# Designing a nanobody against a DUF1080 domain-containing protein

The target is a DUF1080 domain-containing protein: MEQQRVFGDFHTILSEGKVWKIGGFPLPDGSFWEYREPDAVVIVRNGILYVRAPLSRQHNQIQILDNAKHMYYSVEEVEVPESGEVTFELQIRARTQGTVPGDLYDGYVSLNLLDFSTGAALDFFASNDKYASVYAVLPFPGVQVPESDKTRFFCIFKEEDTHFKPQEFNTYTITYNRSEDEAVFYVNGQEVRRENNIPIKFNKFTIALGIMTEKDLTPQGSVSVHGQTVIAEYSPVTVTIKE

The starting nanobody, numbered sequentially along its chain: QVQLVESGGGLVQAGGSLRLSCAVSGRTVSRYSVGWFRQAPGKEREFVAGILRSSSITYVADSAKGRFTISRDNAKNSVYLQMDSLKPEDTALYYCAAIQGYFFNSNVLEEYFEYWGQGTQVTVSS

Backbone model:
């Protein structure tokens, strides 16, 4: 049995938020920090989401890393079948201006597949000249683990440029099989990473699209924002479930 | 290609000190989180201490807390493990290892690390 769903309708970002909403997190003072760059240009045309974000805004009080972010989350989650596989596929064009050459984390365009209940994540990051596949289990707010399971949290990047067409649309595909504990990453139809024996099962996915930096904090505060611009273009996300 | 080379091992009396070095070549060390692991004869390799990429955030295993300190010198492209108040049970082959990524506590599994050195022997006599 195969089911297919398309997460498009990017115009809802600009109006009612029915399919996509701005990402964010609650601050200790009770306010909500939106992942929104104030000078971002957001255009939806021919089904493509275009975001040009001069980076200026970051918050280091809740995060262990210096992250500027401009992010949208899918309103609906994708349920993971007990057996079979779920596949996420889209096209992304990533361009940057004024970033440090060769430093992916100075500004990138991302696809993120997130299970906020467990902290598990499967991502692709892309910049002018390279991409990274990411497998992580993160300590999101509300994720609790037994003391004996502290090794659960990690984040592992694998930077590559194989099969990648710099600054053009590339097709990014992630497949997850829950019963086999396996995730596979593809770029332009070619397998670039396979994770077997995944210790934390994904139960559901929130799709997140957006622009980030990922730098360490310094004693003087954030250093991730220095006048760089990140430009993202996204096709709709096609989700295929084979049971 | 990233290569890691450990040095600084040797024989030391209990209560003494050693400083291990992990020289990184092929890439800038600040792009990696680096961990020290050790393996005593007949035992599984275990995490000792780690430092997150481009930061001062460190983790030290309970067995080494208060005695071992990890640091990074970007100018020398190296990571150091300062081991003080050494005990005979610290005797092991010590490895440095690196990942492009993060770890978030001192119970770090070796399977997450992509690059490994060949090891340097530390022997603590009573």
């Amino acid at each position: 049995m195969e089911q297919q769903r398309v997460f498009g309708d990017f115009h809802t970002i600009l109006s009612e938020g029915k399919v996509w909403k701005i990402g964010g997190f609650p601050l200790p003072d009770g306010s909500f920090w939106e992942y929104r760059e104030p000078d971002a240009v957001v255009i939806v045309r021919n089904g493509i989401l275009y975001v040009r974000a001069p980076l200026s805004r970051q918050h280091n009080q809740i995060q262990i890393l210096d992250n500027a972010k401009h992010m949208y989350y899918s309103v609906e989650e994708v349920e993971v079948p007990e057996s079979g596989e779920v596949t996420f596929e889209l096209q992304i064009r990533a361009r940057t201006q004024g970033t440090v050459p060769g430093d992916l984390y100075d500004g990138y365009v991302s696809l993120n597949l997130l299970d906020f209940s467990t902290g598990a994540a499967l991502d692709f990051f892309a910049s002018n000249d390279k991409y990274a596949s990411v497998y992580a289990v993160l300590p999101f707010p509300g994720v609790q683990v037994p003391e004996s399971d502290k090794t659960r949290f990690f984040c592992i990047f694998k930077e590559e440029d194989t099969h990648f067409k710099p600054q053009e649309f590339n097709t990014y595909t992630i497949t997850y099989n829950r019963s086999e504990d396996e995730a596979v990453f593809y770029v332009n139809g070619q397998e670039v990473r396979r994770e077997n024996n995944i210790p934390i099962k994904f139960n559901k996915f929130t799709i997140a699209l957006g622009i980030m930096t990922e730098k360490d904090l310094t004693p003087q505060g954030s250093v991730s924002v220095h006048g760089q611009t990140v430009i993202a273009e996204y096709s709709p996300v096609t989700v295929t479930i084979k049971e | 290609q990233v290569q890691l080379v450990e040095s600084g091992g040797g024989l030391v009396q209990a209560g003494g000190s050693l400083r291990l070095s992990c020289a990184v070549s092929g890439r800038t060390v600040s792009r990696y989180s680096v961990g020290w692991f050790r393996q005593a004869p007949g035992k599984e390799r275990e995490f000792v201490a780690g430092i997150l990429r481009s930061s001062s955030i460190t983790y030290v295993a309970d067995s080494a807390k208060g005695r071992f300190t990890i640091s990074r010198d970007n100018a020398k492209n190296s990571v150091y493990l300062q081991m003080d108040s050494l005990k005979p049970e610290d005797t092991a082959l010590y490895y440095c290892a690196a990942i492009q990524g993060y770890f978030f506590n001192s119970n770090v599994l070796e399977e997450y690390f992509e690059y490994w050195g060949q090891g340097t022997q530390v022997t603590v006599s009573s």

All structures and outcomes here come from computational predictions of the binding interface, and none is measured.

## The CDR loops and the target's charged residues

S54L yields a binder predicted to grip the target less firmly than its parent, the best design so far. In CDR2, S54 rests against target D216 and hydrogen bonds to it through both side chain and backbone. With leucine, the model cannot place the binder reliably. A greasy side chain is probably a poor neighbor for that carboxylate, and serine stays.

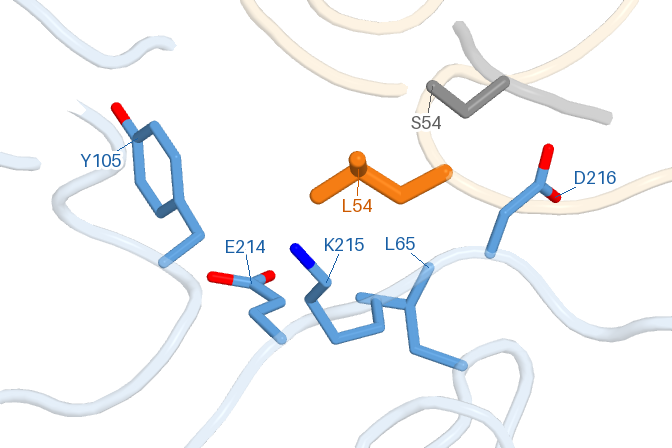
S54L near target E214, K215 and D216, with the old side chain gray, the new one orange and target residues blue. Here and below, any dashes link polar atoms that lie close in one sampled model; the text goes by what most predictions agree on, which may be fewer bonds.

The computed outcome of R31K is no real change in binding. R31, in CDR1, only grazes target G102 and D103, while lysine sits near the similarly charged target K130. Binder Q100 gains a hydrogen bond to target E159 and binder S55 loses one to target D216. These shifts may cancel, and the parent is kept.

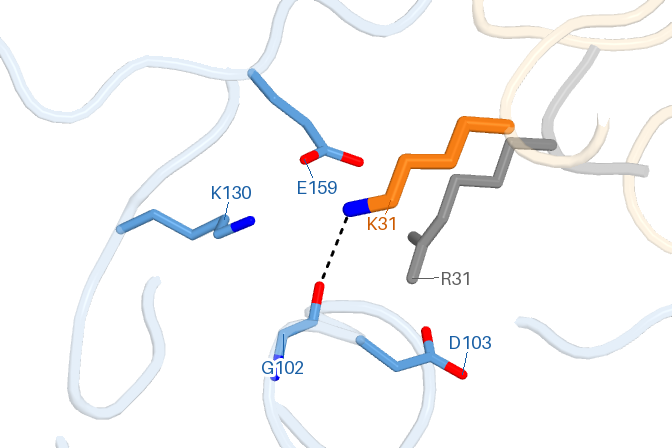
R31K with target G102, D103, K130 and E159.

With V108L, predicted binding holds steady. Neither valine nor leucine at this CDR3 position makes lasting contact with the target, so the extra carbon seems to have nothing to work on. Binder S55 eases off target D216 at little apparent cost. Valine remains.

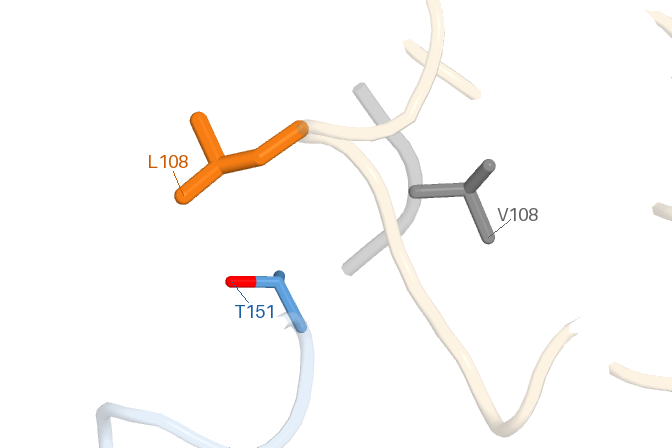
V108L and target T151, with the old binder superimposed on the new pose.

S54R/I99F likely makes a tighter binder. R54 keeps the packing and backbone hydrogen bond to target D216 and adds a salt bridge to target D103, despite lying near the positive target K215. In CDR3, I99 has no regular partner, whereas F99 reaches target I156. A charge pair and a hydrophobic contact are both plausible gains, but this round cannot divide the credit. Both changes enter the parent.

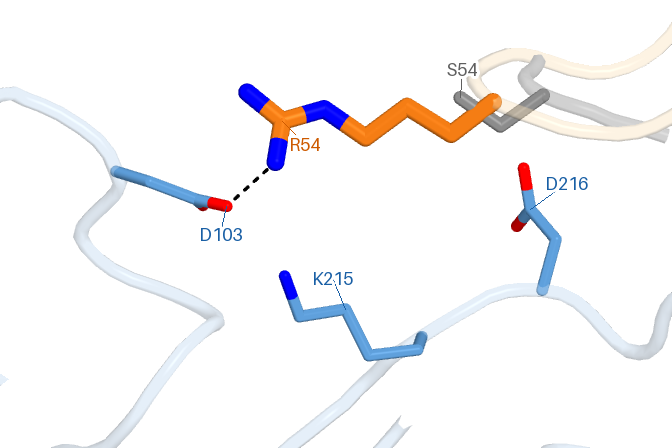
S54R with target D103, K215 and D216.

Next comes Q100R, and the predicted verdict is a large loss. In CDR3, Q100 pairs backbone to backbone with target F157 and lies against both that residue and target E159. Arginine might seem a natural partner for the glutamate, yet it leaves the model without a dependable binding pose. Perhaps the longer side chain cannot fit while the backbones stay paired. Glutamine stays.

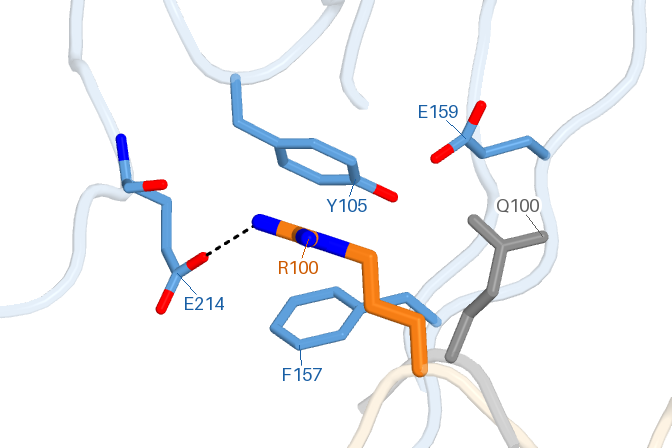
Q100R among target Y105, F157, E159 and E214.

R31Y gives a binder expected to hold the target more firmly. In the current parent, R31 forms a salt bridge with target E159. Tyrosine hydrogen bonds to that glutamate instead and packs against it and target Y105. Binder R27 takes up a salt bridge to E159, although it also approaches target K130. The ring's added surface and this handover seem to outweigh what goes: backbone hydrogen bonds from binder R54 and S55 to target D216, and binder Y102's contact with target L65. Y31 is carried forward.

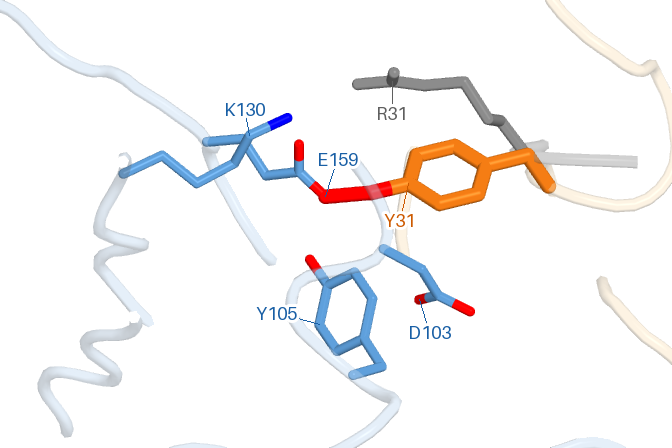
R31Y with target D103, Y105, K130 and E159.

## The target's strand and its neighbors

The modelled result of Y112L is a loss of binding. Y112, in CDR3, spans target F154 and I156, two hydrophobic side chains on the same face of a strand. Leucine touches only F154, and a new contact between binder L109 and target T151 apparently fails to compensate. The broad ring seems to cover this surface better, and it stays.

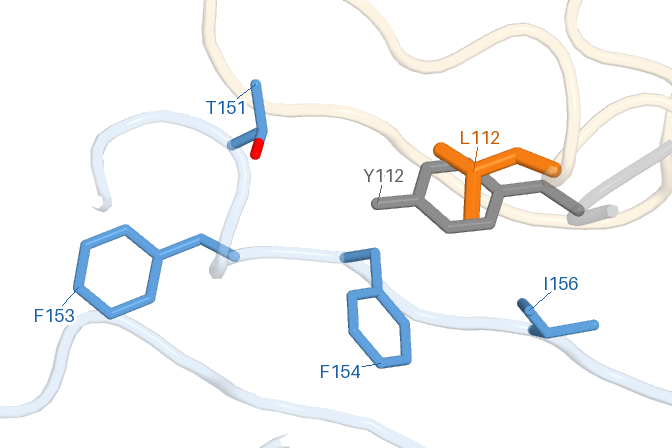
Y112L with target T151, F153, F154 and I156.

With R53K/Y102N, computed binding deteriorates sharply. R53, in CDR2, lies across target Y105 and F157. Lysine keeps only F157 but gains a salt bridge to target E214. In CDR3, N102 preserves the backbone pairing with target C155 while giving up tyrosine's packing on target C155, F157 and E214, plus its hydrogen bond to E214. Lost packing is a likely cause, though either change could be responsible. Neither is kept.

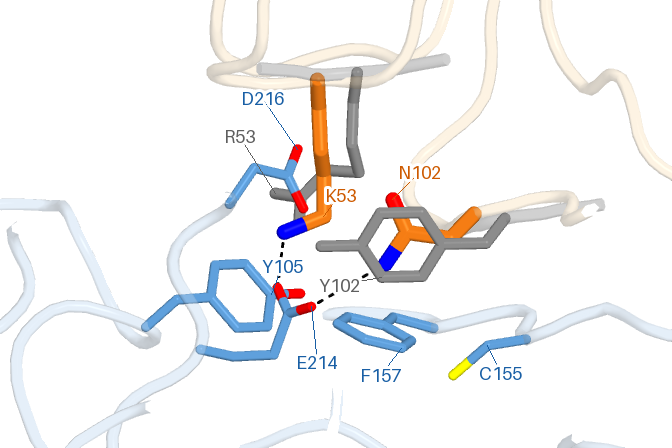
Y102N and R53K with target Y105, C155, F157, E214 and D216.

F99R likely makes a much looser binder. Arginine still touches target I156, as phenylalanine does. Binder Y102 trades its packing on target E214 for target L65, and binder F104 picks up target I64. These contacts do little to explain so large a drop. One possibility is that partly burying a charge beside isoleucine is costly where a nonpolar ring sits comfortably. F99 remains.

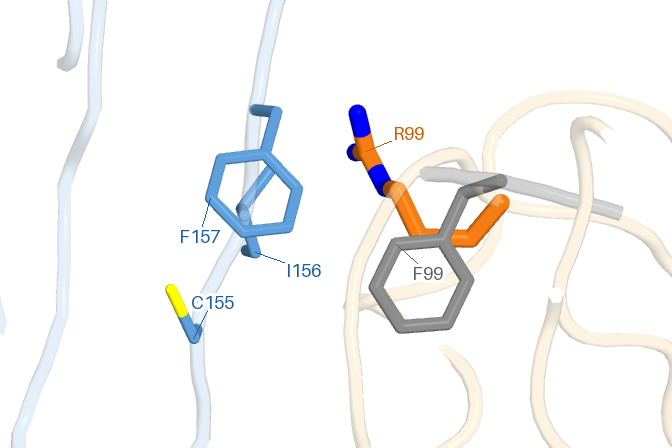
F99R beside target C155, I156 and F157.

For R53Y/F104Y, the predicted verdict is a heavy loss. Y53 meets target Y105 and F157 just as arginine does. In CDR3, Y104 occupies the same hydrophobic patch as phenylalanine, formed by target L138, P139, F153 and F154. The only contact lost is binder Y102's packing on target E214, so the cause is unclear. Removing a positive charge near acidic residues could hurt, as could putting a hydroxyl in a greasy patch. The parent is unchanged.

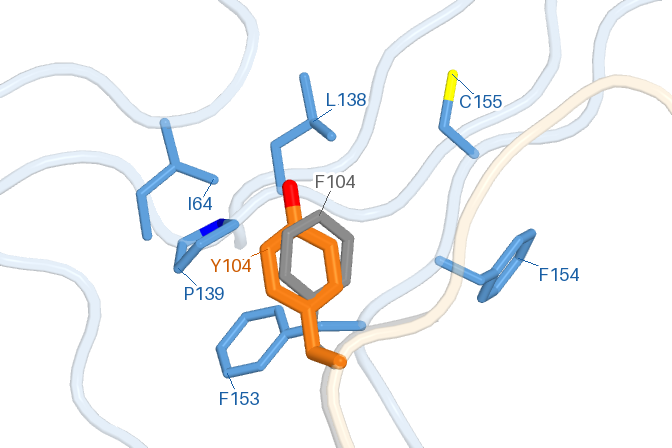
F104Y with target I64, L138, P139, F153, F154 and C155.

## The acidic flank

Y31K/R54H produces a binder predicted to grip less firmly. K31 makes no lasting contact, giving up tyrosine's hold on target Y105 and E159, and binder R27 moves away from target E159 and K130. In this parent, R54 forms salt bridges with target D103 and D216 and hydrogen bonds to the backbone of target E214. Histidine, shorter and mostly neutral, merely rests on D216. Binder S55 regains its backbone bond to D216, but that seems too little to offset losses at both positions. Both changes are dropped.

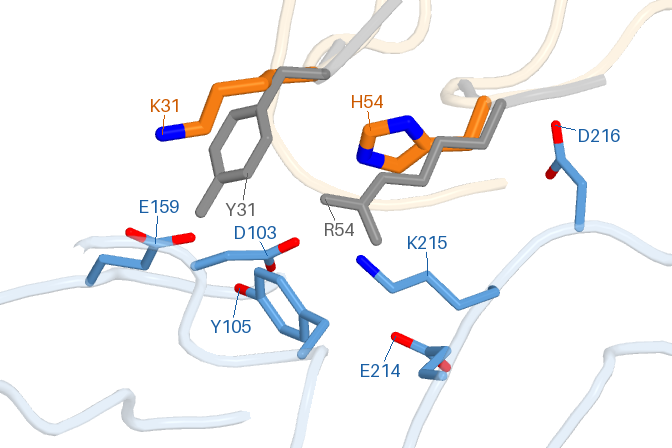
R54H and Y31K with target D103, Y105, E159, E214, K215 and D216.

The expected outcome of R27N/Y112V is a large loss of binding. In CDR1, R27 has its salt bridge to target E159 and a hydrogen bond to the backbone of target G102, while asparagine finds no stable partner. V112 still touches target F154 and I156, though with a much smaller side chain. The missing arginine contacts are the most visible damage, but leucine's earlier result suggests that removing the ring at 112 may also cost something. Neither change is adopted.

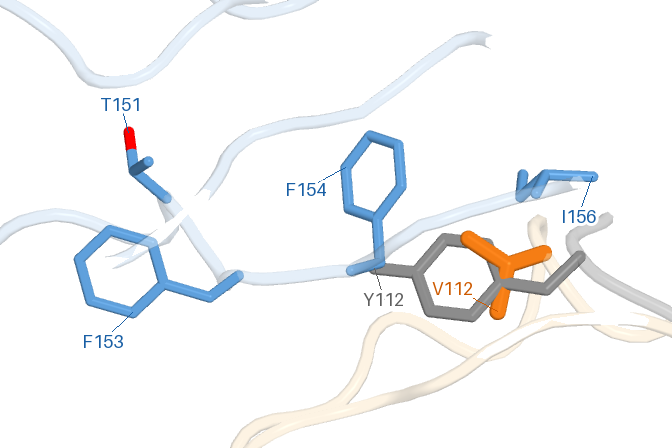
Y112V with target T151, F153, F154 and I156.

## CDR3 and the loop leading into the strand

With F103Y, modelled binding declines. Both rings only brush target F153 and F154, so the contacts offer no explanation. The hydroxyl might disturb the shape of CDR3, but that is a guess. Phenylalanine stays.

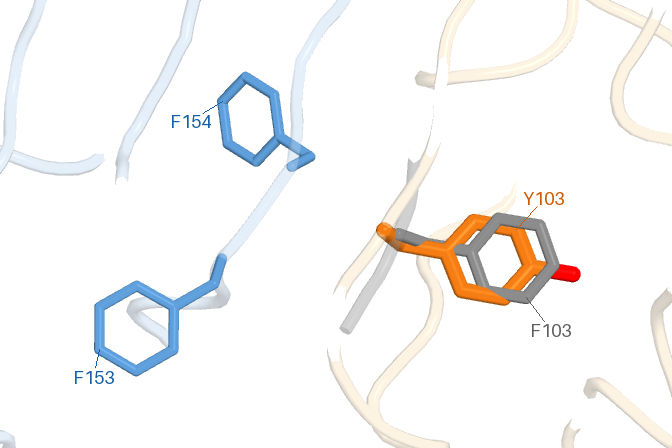
F103Y near target F153 and F154.

Q100G/F104D likely loosens the binder. Glycine keeps the backbone pairing with target F157 but loses glutamine's packing on target F157 and E159 and its hydrogen bond to target Y105. D104 touches target F153 and pairs with its backbone, abandoning target L138, P139 and F154. Binder Y102 also stops packing on target E214. The backbone bonds apparently cannot replace so much side-chain contact, though each change's share is unknown. The parent stands.

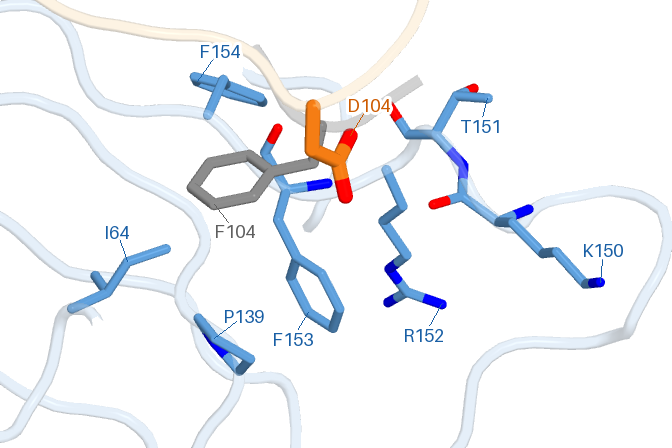
F104D with target I64, P139, K150, T151, F153 and F154.

For S30N/N107Y, the computed verdict is a gain. Position 30, in CDR1, has no consistent target contact as serine or asparagine. In CDR3, N107 only skims target K150 and T151, whereas tyrosine packs against both, and binder L109 settles onto T151 too. A ring can lie well along lysine's carbon chain and threonine's methyl group, making Y107 the more plausible contributor, although it is not tested alone. Both changes are kept.

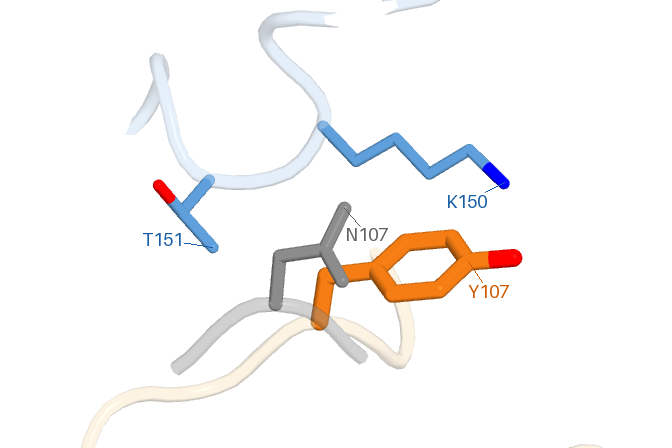
N107Y with target K150 and T151.

## What this target wants

The best design carries S30N/R31Y/S54R/I99F/N107Y. It has a confidently modelled interface and is predicted to bind far better than the starting nanobody.

Its sequence is: QVQLVESGGGLVQAGGSLRLSCAVSGRTVNYYSVGWFRQAPGKEREFVAGILRRSSITYVADSAKGRFTISRDNAKNSVYLQMDSLKPEDTALYYCAAFQGYFFNSYVLEEYFEYWGQGTQVTVSS

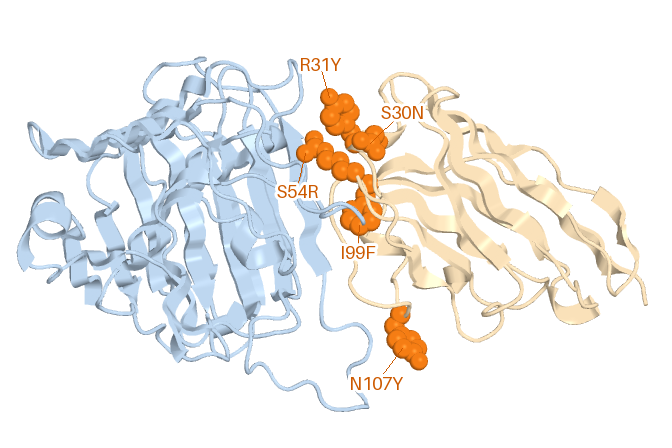
The whole final complex, with the target pale blue, the binder pale orange and side chains that differ from the start shown as orange spheres.

The predictions favor a CDR3 that runs along the target's strand, with binder Q100 and Y102 pairing with the backbones of target F157 and C155 and adding side-chain contacts of their own. Around that pairing, they favor aromatic rings: binder F99 on target I156, Y112 across target F154 and I156, F104 in the patch around target L138 and P139, and probably Y107 against target K150 and T151.

On the acidic flank, the favored designs have long, positive side chains, with binder R27 reaching target E159 and R54 reaching target D103. Binder R53 lies across target Y105 and F157, though it is never varied alone. Binder position 31 prefers tyrosine to arginine, even though its partner shifts to target D103 in the final model.

The single changes to avoid, by these predictions, are leucine at binder positions 54 or 112, arginine at 99 or 100, and tyrosine at 103. Paired changes that remove R27, R53, Y102 or F104 also fare poorly. Positive charge appears useful where it can reach the target's acids from CDR1 and CDR2, while the strand favors closely fitting, uncharged side chains.